An arginine on a strand of the target, a galactose oxidase from Alteromonadaceae (possibly one domain of it), sits in the middle of the site that this 86-residue minibinder covers. Every structure and outcome here is computed, so statements about binding are predictions from a model of the interface and not measurements.

Target: MFNSKEQINCSKQVANAWRESHVCNWNKSGAVITYMGNVTGWRDAVRHPQDYCPGCLAFTANGEIWETIGGNDQHGANAWRLISSDVGGDA

Starting binder: NPPPVTDQELEELLERYYRYGVEEMEKRGFPPEDASFLKDRIYDALFRLSMKAPEFTAAEVDKAFKDAVERFLKNGAKGKYRLPNQ

That arginine, Arg43, lies with the target's Arg47 and His48 opposite the binder's second helix, which continues across the target's Trp18 and Trp26. The binder's first helix reaches target Asn25, and its C-terminal loop rests near target Tyr52.

## Variant 1: F37Y

Binder Phe37, in the second helix, lies against target His48. With tyrosine there, predicted affinity is essentially unchanged. The ring keeps its contact and adds a hydrogen bond to target Gln50, which may be worth little more than the bond to water it displaces. The start remains the working design.

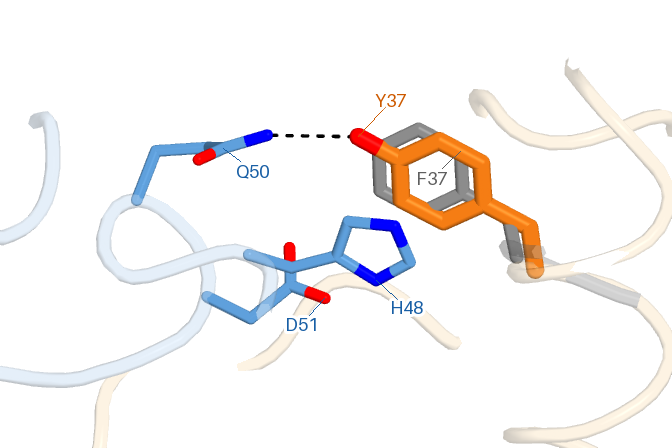
F37Y beside target His48, Gln50 and Asp51, with the old side chain gray, the new one orange and target residues blue. In every panel, a dashed line is a polar contact in that particular model; a bond that most other predictions lack is treated as absent in the text.

## Variant 2: Q8K/F37Y

The same tyrosine is joined by a replacement of first-helix Gln8, which has no stable contact with the target. The pair is predicted to be tolerated, without gain, and is not kept. Lys8 also stays clear of the target, while Tyr37 again bonds to target Gln50.

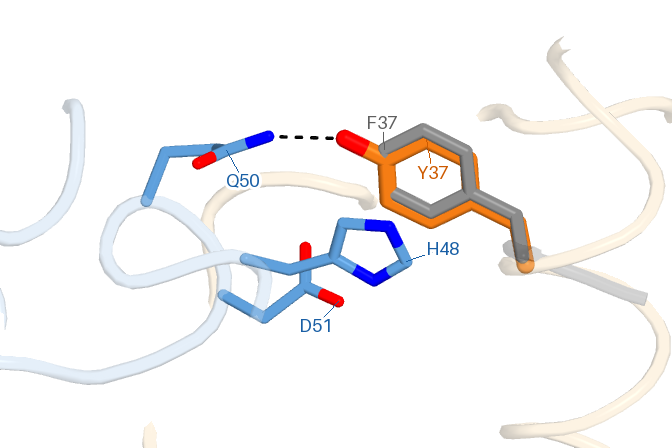
F37Y with target His48, Gln50 and Asp51.

## Variant 3: S36T/M51R

In the second helix, Ser36 hydrogen-bonds to target His48 and Met51 grazes target Trp18. The modelled interaction holds level, so the working design stands. Thr36 preserves the bond and Arg51 finds no lasting partner. A new salt bridge from binder Arg41 to target Asp51 brings no evident benefit.

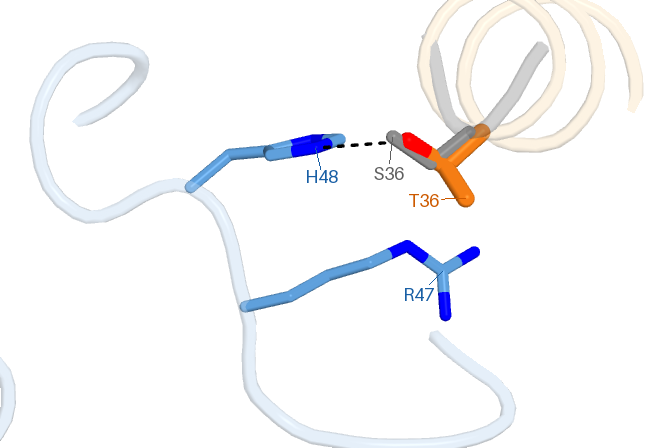
S36T with target Arg47 and His48.

## Variant 4: S36A/D44K

This variant replaces binder Ser36, bonded to target His48, and binder Asp44, salt-bridged to target Arg43. It is predicted to be severely damaging and is dropped. The model cannot place the binder reliably, leaving no contacts to read. A lost hydroxyl and a lysine facing arginine are both plausible causes.

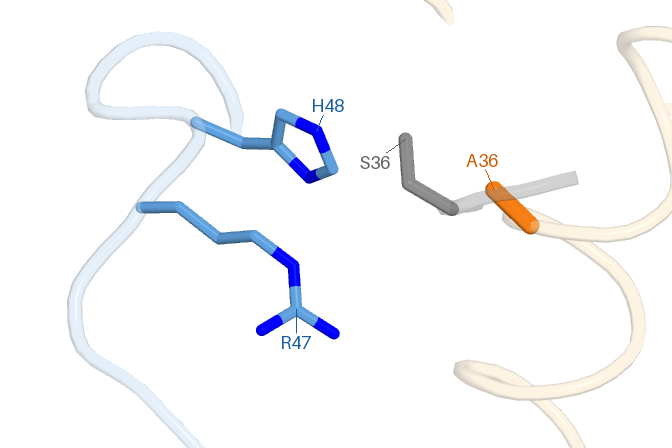
S36A with target Arg47 and His48.

## Variant 5: D7S/E55D

Asp7, in the binder's first helix, touches and hydrogen-bonds to target Asn25, while loop residue Glu55 brushes target Val23. Predicted affinity stays about the same, and neither replacement is kept. Ser7 retains the bond to the Asn25 backbone and also touches target Cys24, perhaps enough to stand in for aspartate. Asp55 remains peripheral.

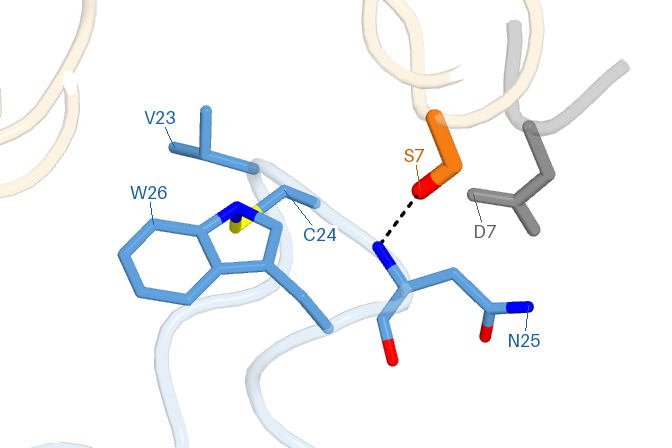
D7S with target Val23, Cys24, Asn25 and Trp26.

## Variant 6: Y43D/K78D

Binder Tyr43, in the second helix, leans on target Trp42 and Asp44 and hydrogen-bonds to the latter. Loop residue Lys78 has no steady partner. Predicted affinity increases sharply, and this becomes the working design.

Binder Asp43 fits against target Trp42, Arg43 and Asp44, bonds to the Asp44 backbone and forms a salt bridge with target Arg47. Binder Lys39 and Phe47 also gain contacts. The neighbouring arginines probably outweigh repulsion from target Asp44. Binder Asp78 still has no partner, making position 43 the likelier source, though the two changed together.

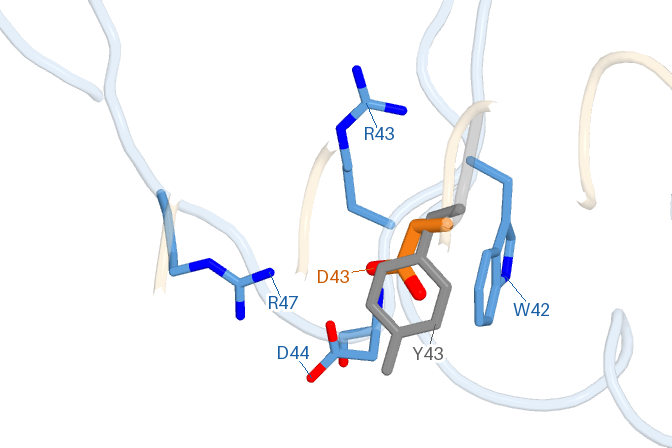
Y43D with target Trp42, Arg43, Asp44 and Arg47.

## Variant 7: D43E/L83A

Binder Asp43 holds that bridge to target Arg47. Leu83, in the C-terminal loop, now touches target Tyr52 and makes backbone hydrogen bonds with target Asp51 and Cys53. Replacing both is predicted to be tolerated, with no advance on the working design. Glu43 reproduces the aspartate's contacts, suggesting that charge matters more than length. Ala83 loses its hold at little apparent cost.

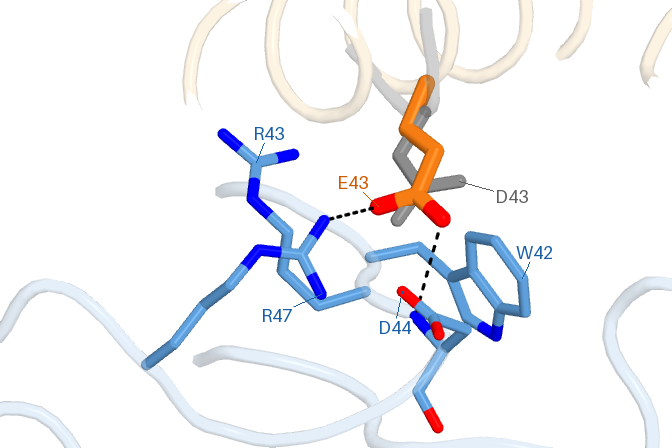
D43E with target Trp42, Arg43, Asp44 and Arg47.

## Variant 8: F37A/L83F

Here the binder's Phe37, against target His48, changes together with Leu83, against target Tyr52. The modelled interaction gets much weaker, and the variant is discarded. Ala37 hardly reaches His48, while Phe83 touches Tyr52 without the backbone bonds. Losing the ring over the histidine could be costly, but the phenylalanine may share the blame.

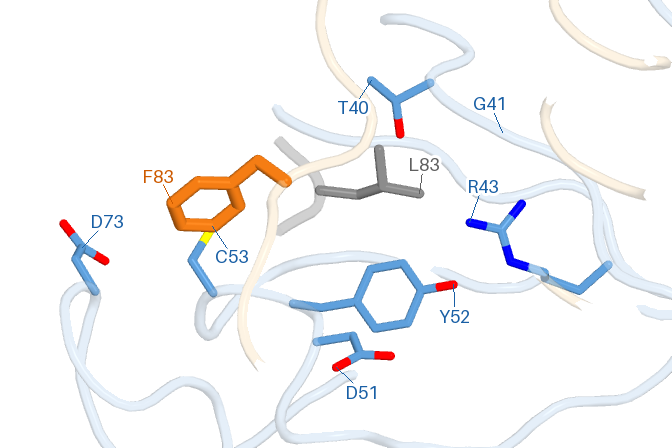
L83F with target Thr40, Gly41, Arg43, Asp51, Tyr52, Cys53 and Asp73.

## Variant 9: D40E/D44Q

In the second helix, Asp40 forms salt bridges with target Arg43 and Arg47 and a hydrogen bond with target His48. Binder Asp44 also pairs with target Arg43. Predicted affinity decreases steeply, so both aspartates stay.

Glu40 still touches Arg43 and His48 but loses those polar links. Gln44 offers only neutral hydrogen bonds, to target Arg43 and the Thr40 backbone. Even binder Asp43 loses its bridge to target Arg47. The network seems to depend on precisely placed charges, although neither replacement is tested alone.

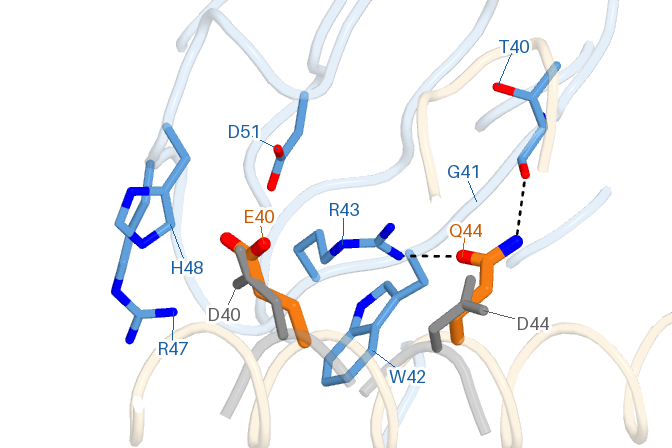
D40E/D44Q with target Thr40, Gly41, Trp42, Arg43, Arg47, His48 and Asp51.

## Variant 10: L46M/F47M

Further along that helix, Leu46 meets target Trp26, and Phe47 covers target Trp18 and the strand from Val39 to Trp42. The methionines are predicted to be strongly damaging and are not kept. Met46 still reaches Trp26, but Met47 retains only target Trp18 and Gly41. A flexible chain probably covers this surface less well than a flat ring.

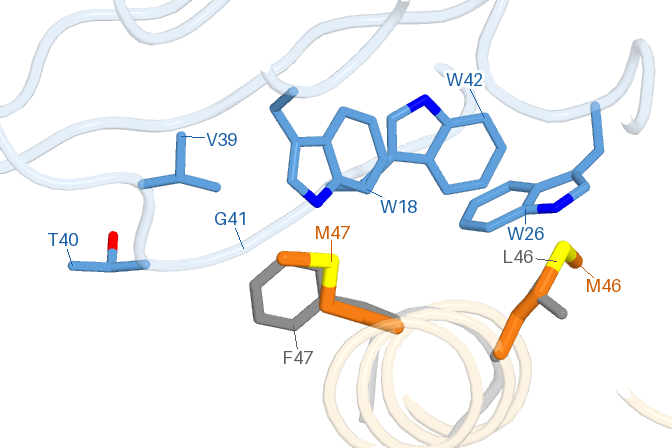
L46M/F47M with target Trp18, Trp26, Val39, Thr40, Gly41 and Trp42.

## Variant 11: D7S/L83K

Binder Asp7, bonded to target Asn25, is replaced along with Leu83, which lies along target Asp51 to Cys53. The modelled interaction gets weaker, leaving the working design in place. Ser7 keeps only its bond to the Asn25 backbone, and Lys83 just skims Asp51. Since Ser7 was tolerated earlier, suspicion falls on lysine, though lost contacts cannot be the whole reason: Ala83 lost them too.

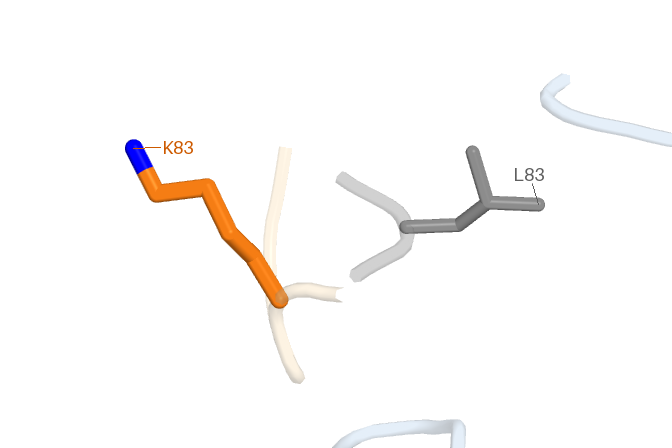
L83K, with the old binder laid onto the new pose and no target residue close enough to draw.

## Variant 12: N85F

Asn85, next to the binder's C-terminus, has no consistent target contact. Phenylalanine is predicted to be advantageous and joins the working design. It settles among target Asp51, Tyr52, Cys53, Asp73, His75 and Gly76, with a backbone hydrogen bond to Asp51. Burying a broad ring there probably anchors the end of the chain.

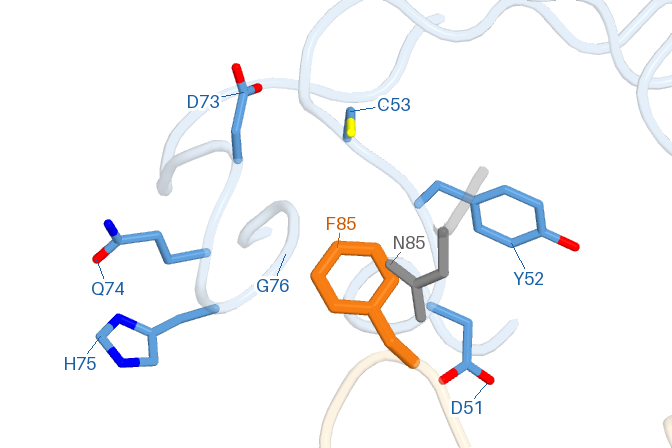
N85F with target Asp51, Tyr52, Cys53 and Asp73 to Gly76, the old binder laid onto the new pose.

## Variant 13: L83F

With Phe85 present, binder Leu83 only grazes target Asp51. Predicted affinity decreases on replacing it, so leucine stays. Phe83 gains contact with target Tyr52, which does not explain the decline. It does suggest that this replacement contributed to the loss in variant 8.

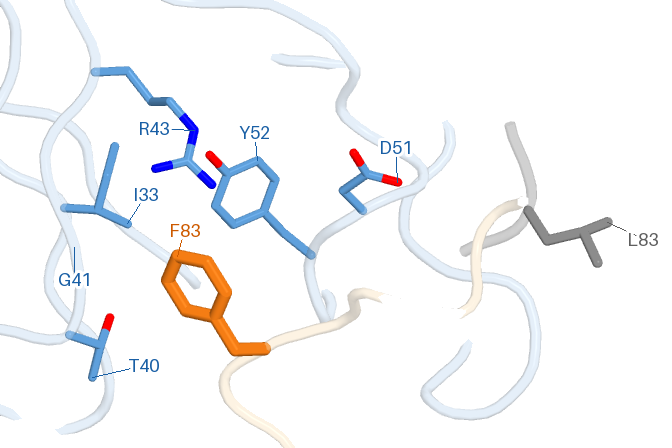
L83F with target Ile33, Thr40, Gly41, Arg43, Asp51 and Tyr52, the old binder laid onto the new pose.

## Variant 14: D43I

Binder Asp43, linked to target Arg47 and the target Asp44 backbone, now changes alone. The modelled interaction gets far weaker, and isoleucine is rejected. It touches only target Trp42 and can make neither polar link. This isolates position 43 and supports the idea that its carboxylate matters.

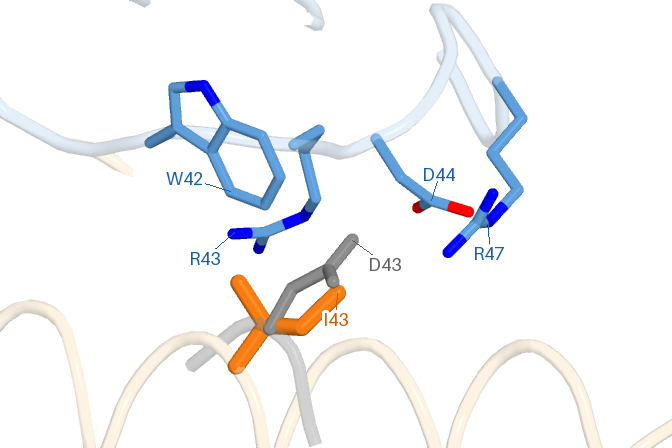
D43I with target Trp42, Arg43, Asp44 and Arg47.

## Variant 15: D43Y/D78K

Binder Asp43, paired with target Arg47, and Asp78, without a partner, revert to their starting identities. Predicted affinity decreases greatly, so the aspartates remain. Tyr43 recovers its contacts with target Trp42 and Asp44 but offers no salt bridge, and Lys78 stays unengaged. Phe85 apparently cannot make up the difference.

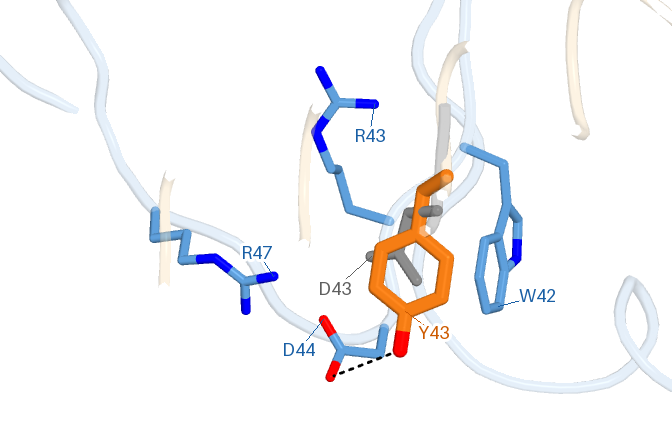
D43Y with target Trp42, Arg43, Asp44 and Arg47.

## Variant 16: D43P/F47L

These replacements take binder Asp43 from beside the target's arginines and Phe47 from target Trp18 and Val39 to Gly41. The combination is predicted to be severely damaging and is dropped. No trustworthy bound arrangement emerges. Proline removes the charge and may distort the helix, while leucine lacks the ring, but their effects cannot be separated.

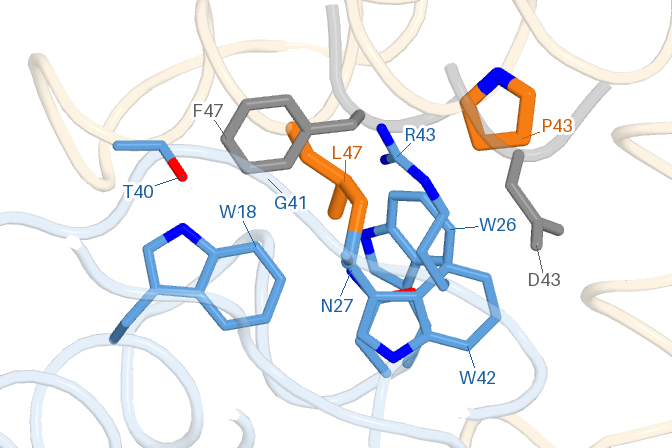
D43P/F47L with target Trp18, Trp26, Asn27, Thr40, Gly41, Trp42 and Arg43.

## What the target wants

The best design is variant 12, carrying Y43D/K78D/N85F, with a confidently modelled interface and predicted affinity far above the start.

Final binder: NPPPVTDQELEELLERYYRYGVEEMEKRGFPPEDASFLKDRIDDALFRLSMKAPEFTAAEVDKAFKDAVERFLKNGADGKYRLPFQ

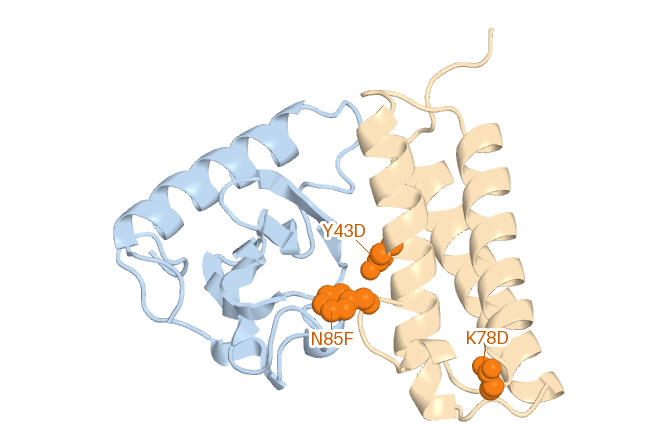
The whole final complex, with the target pale blue, the binder pale orange and side chains that differ from the start as orange spheres.

The predictions favor an acidic face on the second helix, opposite target Arg43 and Arg47: aspartates at binder positions 40 and 44, and aspartate or glutamate at 43. Beside it, target His48 appears to suit a small hydroxyl at binder 36 and an aromatic ring at 37. They also favor binder Leu46 against target Trp26, Phe47 across target Trp18 and the adjoining strand, and Phe85 between target Tyr52 and His75. Binder positions 7, 8, 51 and 55 accept the replacements tried in at least one combination.

The predictions argue against uncharged residues at binder 43 and phenylalanine at 83. On the less direct evidence of paired replacements, they also discourage lengthening Asp40, neutralizing or reversing the charge of binder Asp44, giving up the ring at 37 or 47, and placing lysine at 83.